# A minibinder interface on bile acid 7α-dehydratase

Bile acid 7α-dehydratase is a bacterial enzyme involved in converting primary bile acids into secondary ones.

Target sequence: MSDDVEAIKQLKARYCRYLDTKDIDSWRGLFAEDVVVKLDMAVSTGGADPQTAPPLNGFEEFFPVVWGGVEHAATVHHCHTPEIMLTSDTTATGIWAMEDMLFFADGNELHGAGHYHETYEKRDGTWQITSLHLTRTLLKFKGA

The site includes a helical surface formed by target E60, E61, P64, V65, G68 and G69, and a neighbouring loop running from Q51 to N57. The target also contributes the strand residues L39, F104, N108, L110 and F141, and the loop residues M41, H72 and D106. The binder is a 69-residue minibinder that meets this site with four strands and adjoining loops.

Starting binder sequence: GLRLIGIKRKPVKPGRSLVNVFVESDAGTFMELIRVAPDDDESARDPNRVAPQAIEPFANRAELEEALR

Predicted starting complex, target first:
């Protein structure tokens, strides 16, 4: 396993830990400023059931969306054995199976599973996330 | 379906806003649907046509109304 592959694994491990522990300053440092993020929601709400949300352009768009969803929740984000490909000395891709659970103060729960599809770039010896697309195979809202 | 209670918007950058759509479900749950969208995207305000990028539930209508205020 190359040092770059291990570094990318640790990058994603920190993504999950910083988000779940609400260490938002450290979490911000994992992303390129111009990161492109696409978060798919498959929510059955009795109306249209959108499978894909439009992209979020840059960390300034991404942060308030993620924080608005997790600020008042206890969260678990788990990422599993990745498919990582080094595409150059400074670029890479990764696919991660994932599951998440959000436990809200009112007793509601959001349970999800899917895959992160990501790109990475190494700058000044440090890998950053340059794009993140979360696809969903399961997304369930559980009432209290 | 989802019943619209209110909408809150905050600019993120020129031409794009965080759009929070506050709803009640047919099951009586109260929640906020969260999305960033172009300012001219009218579909972002329709809780039955918009894809949220995040969701925040509320314990009751009063908590939702406090957040909407």
């Amino acid at each position: 396993m190359s040092d770059d592959v291990e570094a990318i694994k640790q990058l994603k491990a920190r993504y999950c830990r910083y988000l779940d522990t609400k260490d938002i300053d450290s979490w911000r440092g994992l992303f390129a400023e111009d990161v492109v993020v696409k978060l798919d929601m498959a929510v059955s709400t009795g109306g249209a059931d959108p499978q894909t949300a439009p992209p979020l352009n840059g960390f300034e768009e991404f942060f308030p969306v993620v924080w608005g969803g997790v600020e008042h929740a206890a969260t678990v984000h788990h990422c599993h054995t990745p498919e990582i490909m080094l595409t150059s000395d400074t670029t890479a891709t990764g696919i991660w199976a994932m599951e998440d659970m959000l436990f809200f103060a009112d007793g509601n729960e959001l349970h999800g599973a899917g895959h992160y599809h990501e790109t990475y770039e190494k700058r000044d010896g440090t890998w950053q996330i340059t794009s993140l697309h979360l696809t969903r195979t399961l997304l369930k809202f559980k009432g209290a | 379906g989802l019943r619209l209670i209110g909408i809150k918007r905050k600019p993120v950058k020129p031409g794009r806003s965080l759009v929070n759509v506050f709803v009640e479900s047919d099951a009586g749950t109260f929640m906020e649907l969260i999305r960033v969208a172009p300012d001219d995207d009218e579909s972002a305000r329709d809780p039955n046509r918009v894809a949220p990028q995040a969701i925040e539930p509320f314990a009751n209508r009063a908590e939702l109304e406090e957040a909407l205020r």

All structures here are computed, and every effect on binding is a prediction drawn from them, not a measurement. Each trial mutates the best binder so far, called the template, and is compared with it.

## The Q51–N57 loop and the acidic residues of the target

Trial 1 changes Q to E at position 53 and is predicted to impair binding severely. In the fourth binder strand, Q53 lies against target L56 and hydrogen-bonds to the backbone of target P54. The variant has no reliable placement on the target. A proline backbone can only accept a hydrogen bond, so the likely problem is that charged glutamate cannot donate one. The template keeps Q53.

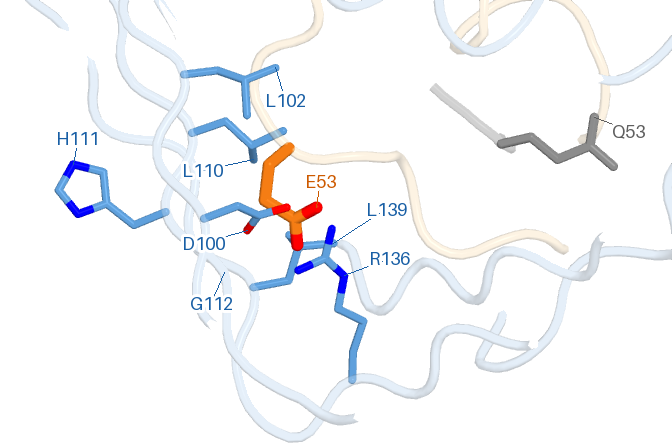
Q to E at position 53, overlaid on the template pose, with the old side chain gray, the new one orange and target residues including L102, L110 and R136 blue. In every panel, a dashed line is a polar contact in that particular model; a bond that most other predictions lack is treated as absent in the text.

Trial 2, A to I at position 51, brings a large predicted gain. Alanine in this binder loop touches only target A53, whereas isoleucine also reaches target Q51, probably burying more of the loop surface. Elsewhere, binder E56 gains a hydrogen bond to target H72. This variant becomes the template.

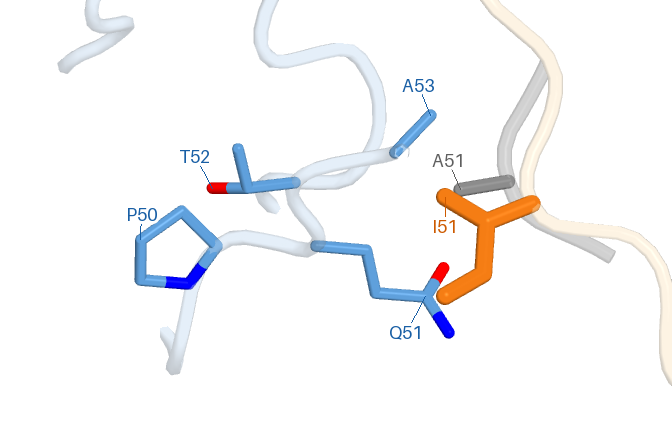
A to I at position 51, beside target P50, Q51, T52 and A53.

In trial 3, R to I at position 16 is predicted to destabilize the complex greatly. R16, in the second binder strand, forms a salt bridge with target E61. With isoleucine, no convincing bound arrangement emerges, which suggests that this acidic patch needs a long, positively charged partner. R16 stays.

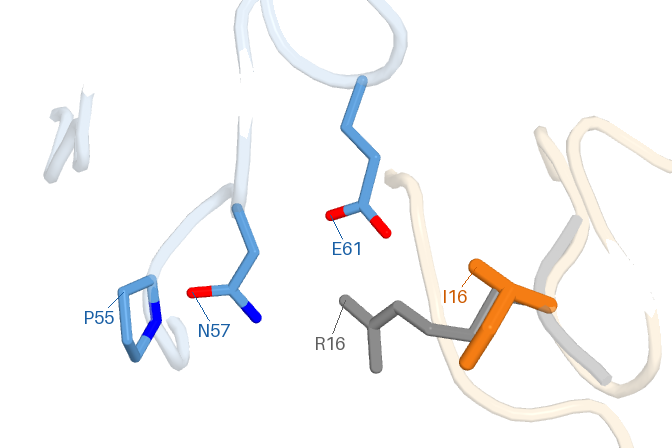
R to I at position 16, overlaid on the template pose near target P55, N57 and E61.

Trial 4 combines V to W at position 36 with P to I at position 52, and the modelled interface deteriorates sharply. Binder V36, in the third strand, fits against target L56 and E61, while binder P52, in a loop, meets target M41. The double mutant cannot be placed reliably and is set aside. Crowding by tryptophan or loss of proline's rigidity could be responsible.

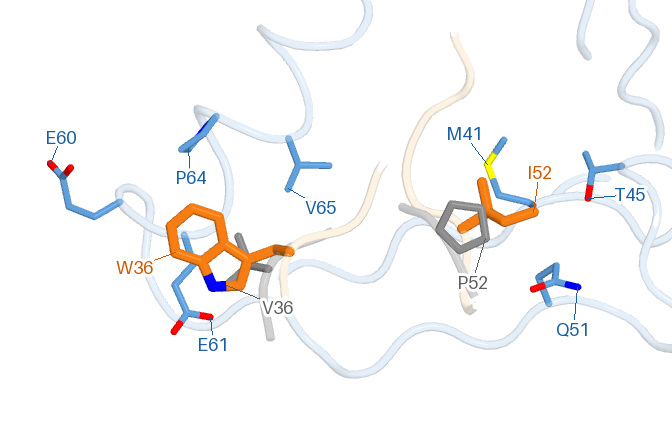
V to W at position 36 and P to I at position 52, with target residues including M41, Q51, E61 and V65.

Trial 5 pairs V to Y at position 36 with E to N at position 56, for a large predicted loss. Tyrosine keeps valine's contacts with target L56 and E61 and adds V65. Asparagine, in the fourth strand, loses the hydrogen bond to target H72 and only grazes the surface, while binder A59 separates from target D106. The larger ring may displace the binder, but the two effects cannot be separated. Neither mutation is kept.

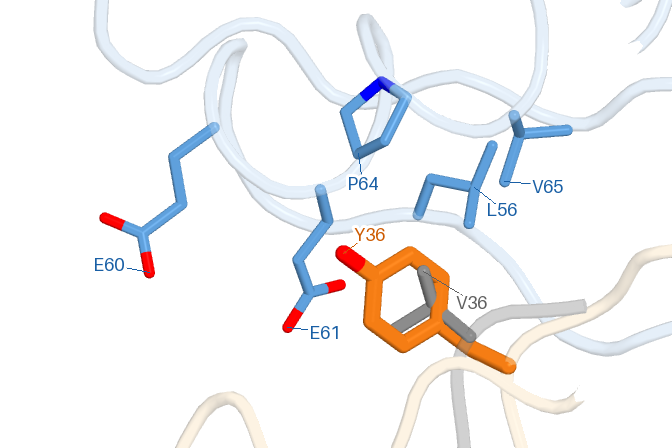
V to Y at position 36, among target L56, E61, P64 and V65.

In trial 6, A to I at position 59 is predicted to be highly damaging. Binder A59 sits in a loop, touching target D106 and hydrogen-bonding to it through the binder backbone. The variant lacks a well-defined bound position, perhaps because a branched side chain obstructs that close approach. Alanine remains.

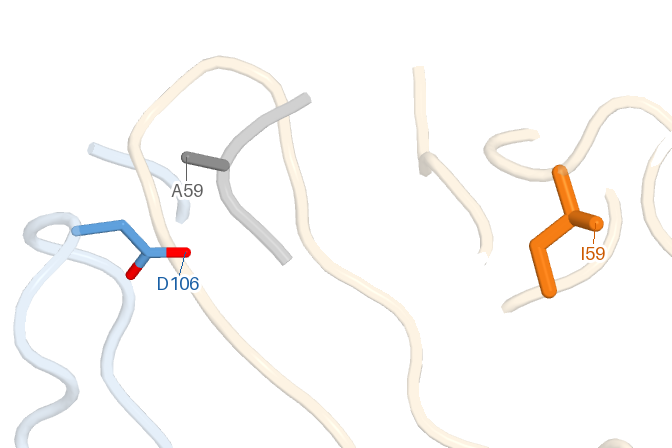
A to I at position 59, overlaid on the template pose beside target D106.

## The target surface around V65, G68 and H72

Trial 7 introduces E to K at position 32 and A to V at position 44, which together are predicted to improve binding. Neither original residue has a steady target contact. Binder K32, in the third strand, now brushes target G68, while V44, in a binder loop, still has no partner. Binder I51 also gains contact with target T52. Reversing a negative charge may suit this acidic site, but the contacts do not clearly explain the gain or assign it to either mutation. Both enter the template.

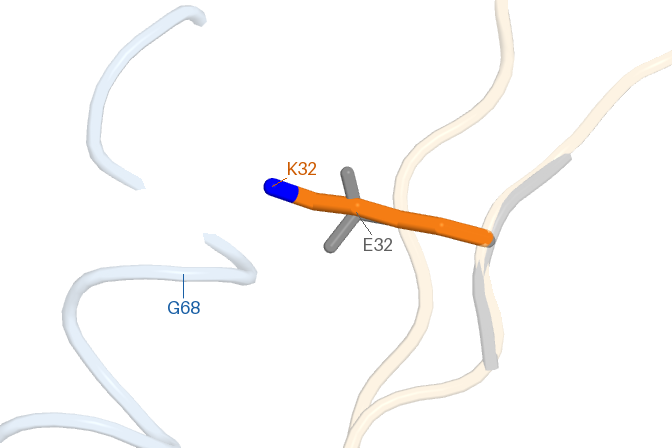
E to K at position 32, near target G68.

With A to I at position 54, in trial 8, the modelled interface deteriorates. This fourth-strand residue keeps its contact with target V65 and extends to target L39, and new contacts appear elsewhere, including a hydrogen bond from the binder F58 backbone to target N108. However, binder P52 leaves target M41, and binder E56 loses its bond to target H72. The added bulk seems to shift the binder without improving its fit, and A54 is retained.

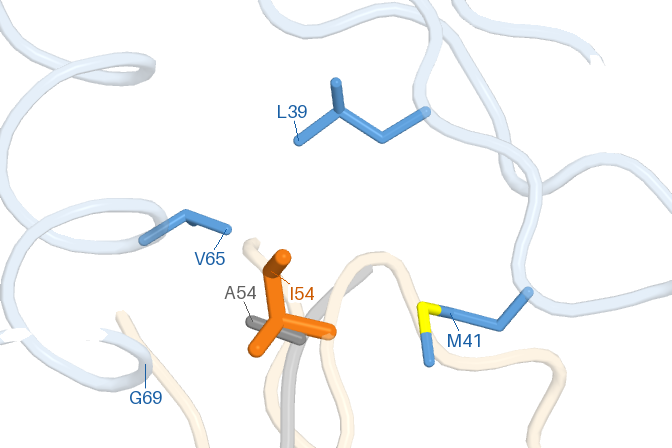
A to I at position 54, with target L39, M41, V65 and G69.

Trial 9 changes R to F at position 35 and is predicted to stabilize the complex. Arginine in this third-strand position only skims target P54 and V65, and phenylalanine skims V65 alone. Binder I51 trades target T52 for P54, and binder E56 settles against target H72, while binder P52 and Q53 lose contact with target M41 and A53, respectively. The benefit is probably indirect, perhaps through the ring supporting the binder sheet. F35 is carried forward.

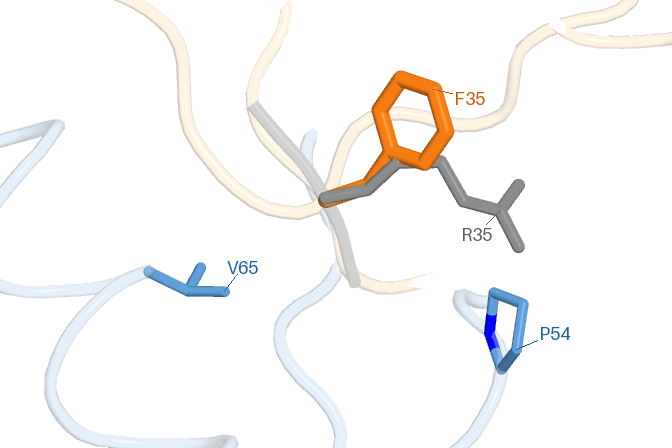
R to F at position 35, near target P54 and V65.

Trial 10, I to W at position 34, gives a predicted loss. Isoleucine in the third strand covers target V65 and G68. Tryptophan covers both, reaches target G69 and hydrogen-bonds to the V65 backbone. Although other contacts also form, binder A54 and I55 lose target V65 and L110, respectively, and the bond from binder E56 to target H72 breaks. The large ring may unseat the fourth strand. The template keeps I34.

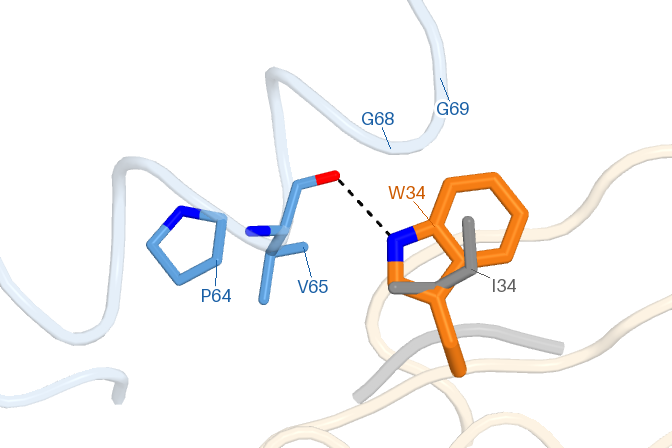
I to W at position 34, against target P64, V65, G68 and G69.

In trial 11, E to A at position 56 is predicted to be tolerated, with no clear change. Glutamate hydrogen-bonds to target H72 and rests against H72 and F104, whereas alanine makes only glancing contact with target G68 and G69. The glutamate contacts apparently add little net benefit. The template is unchanged.

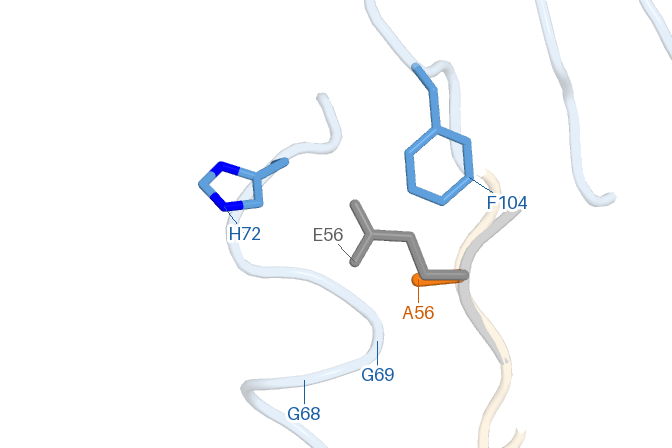
E to A at position 56, with target G68, G69, H72 and F104.

Trial 12 changes I to H at position 34 and is predicted to impair binding strongly. Histidine retains target G68 but loses V65. Binder K13 also loses a salt bridge to target E60, and binder E56 no longer rests on target H72. Taken with the tryptophan result, this suggests that the helix surface favors a compact aliphatic side chain here. Isoleucine stays.

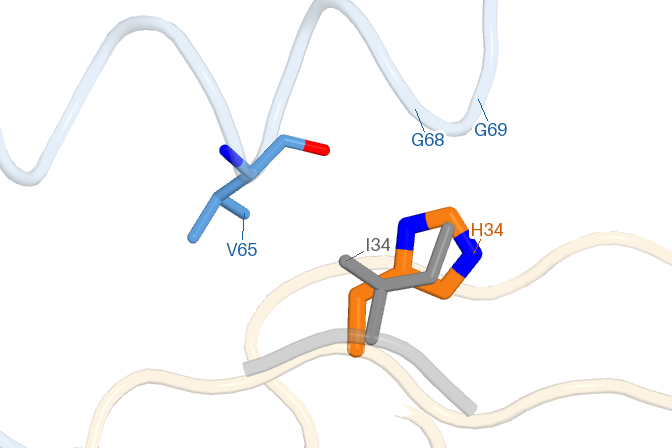
I to H at position 34, beside target V65, G68 and G69.

With E to S at position 56, trial 13 leaves predicted binding about the same. Serine gives up the hydrogen bond to target H72 and only brushes target G68 and F104. As with alanine, the bond appears dispensable, possibly because water can satisfy the same groups. E56 remains in the template.

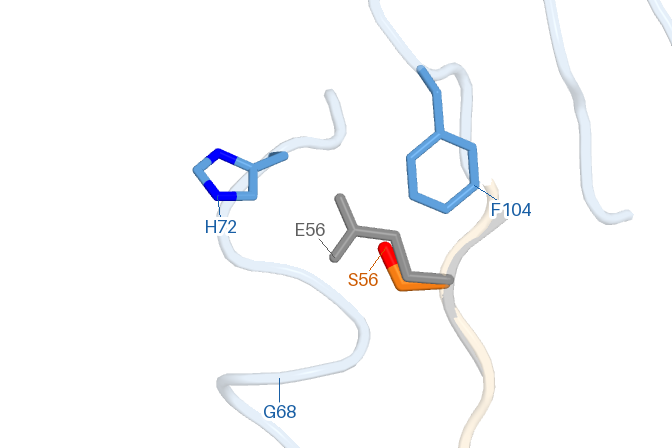
E to S at position 56, near target G68, H72 and F104.

## The fourth binder strand and its flanking loops

Trial 14 combines Q to F at position 53 with E to H at position 56, and is predicted to destabilize the complex severely. The original residues hydrogen-bond to the target P54 backbone and to target H72, respectively, but the variant finds no dependable placement and is dropped. Phenylalanine's lack of a side-chain donor is a plausible cause, although histidine at position 56 is not tested alone.

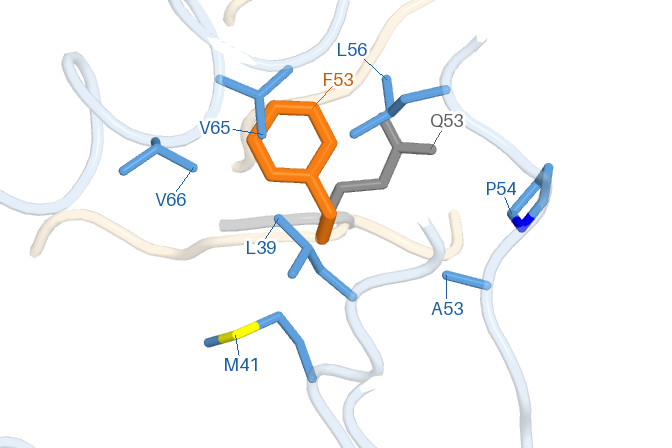
Q to F at position 53, overlaid on the template pose among target residues including M41, P54, L56 and V65.

In trial 15, F to K at position 58 is predicted to be damaging. Either residue in this binder loop makes only marginal contact with target D106 and N108, so direct contacts do not explain the result. Binder I55 and E56 lose their packing against target L110 and H72, respectively, hinting that phenylalanine helps position the adjacent strand. F58 is retained.

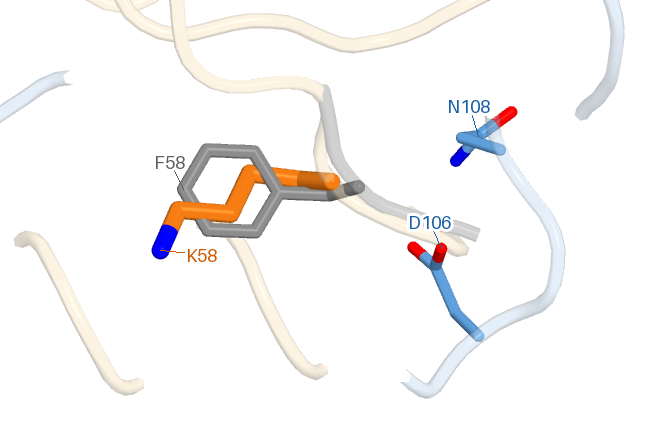
F to K at position 58, beside target D106 and N108.

Trial 16 joins I to W at position 51 with I to L at position 55, and the modelled interface deteriorates. Tryptophan keeps target Q51 and reaches A42, but leaves A53 and P54. Leucine holds target M41 but loses L110. Binder Q53 gains a hydrogen bond to the target L39 backbone, which apparently does not compensate. Either change in shape could be responsible, and neither is kept.

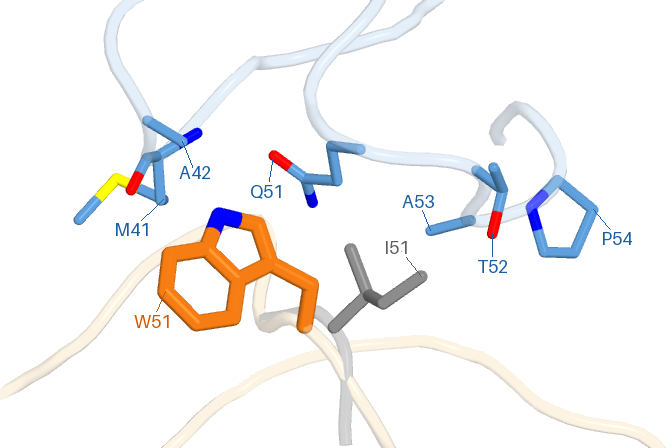
I to W at position 51, with target residues including A42, Q51, A53 and P54.

Trial 17, Q to M at position 53, produces a large predicted loss. Methionine resembles glutamine in size and could in principle lie against target L56, but its side chain cannot donate to the target P54 backbone. No reliable complex emerges, as with the other variants that lack this donor. Glutamine stays.

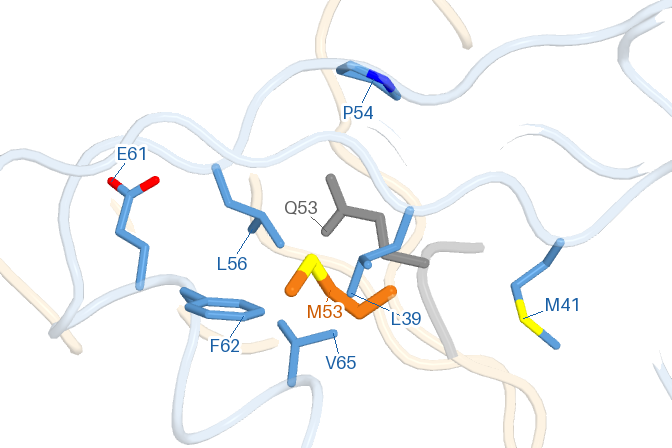
Q to M at position 53, overlaid on the template pose near target residues including L39, P54, L56 and V65.

In trial 18, I to Y at position 51 and P to L at position 57 are together predicted to be highly damaging. Tyrosine keeps isoleucine's contacts, adds target T52 and hydrogen-bonds to the backbones of target Q51 and T52. Leucine retains proline's contacts with target F104 and F141 but loses N108, and binder E56 stops packing against target H72. Losing proline's constraint may outweigh the new bonds, though neither mutation is isolated. The template stands.

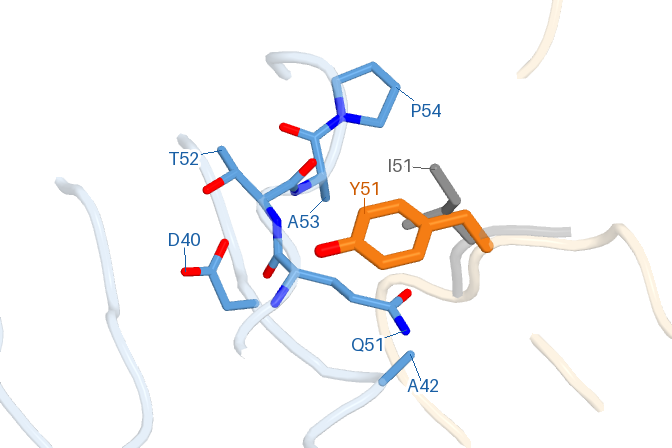
I to Y at position 51, with target residues including Q51, T52, A53 and P54.

## The interface as a whole

The best design is that of trial 9, with a large predicted gain over the start. It carries E to K at position 32, R to F at position 35, A to V at position 44 and A to I at position 51.

Final binder sequence: GLRLIGIKRKPVKPGRSLVNVFVESDAGTFMKLIFVAPDDDESVRDPNRVIPQAIEPFANRAELEEALR

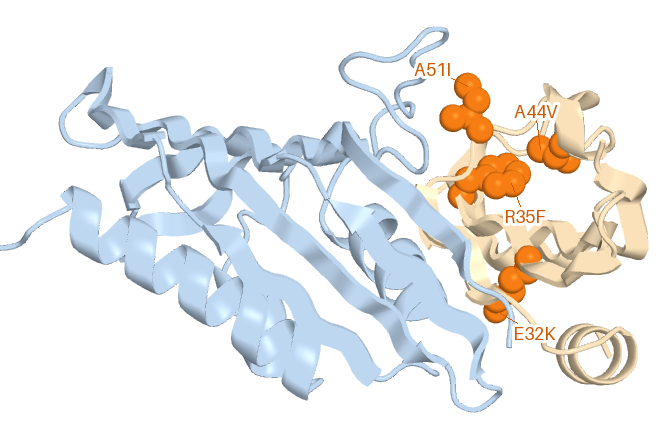
The final complex, with the target pale blue, the binder pale orange and side chains that differ from the start shown as orange spheres.

Along the target helix, the predictions favor positive side chains at binder positions 13 and 16, facing the E60–E61 patch, and modest hydrophobic ones at 18, 34, 36 and 54, around target L56, P64 and V65. Against the target loop, they favor isoleucine at binder position 51 and glutamine at 53, whose amide bonds to the target P54 backbone. Binder I55 covers target M41 and L110, binder P57 meets target F104, N108 and F141, and a small residue at 59 lets the binder backbone approach target D106.

At the margins, the predictions favor phenylalanine at binder positions 35 and 58, and K32 with V44 as a pair, while position 56 accepts glutamate, alanine or serine. They argue against removing the charge at 16 or the amide at 53, placing aromatic rings at 34, or adding bulk at 54 and 59. Large aromatics at 36 and 51 also look unfavorable, although they appear only alongside other mutations.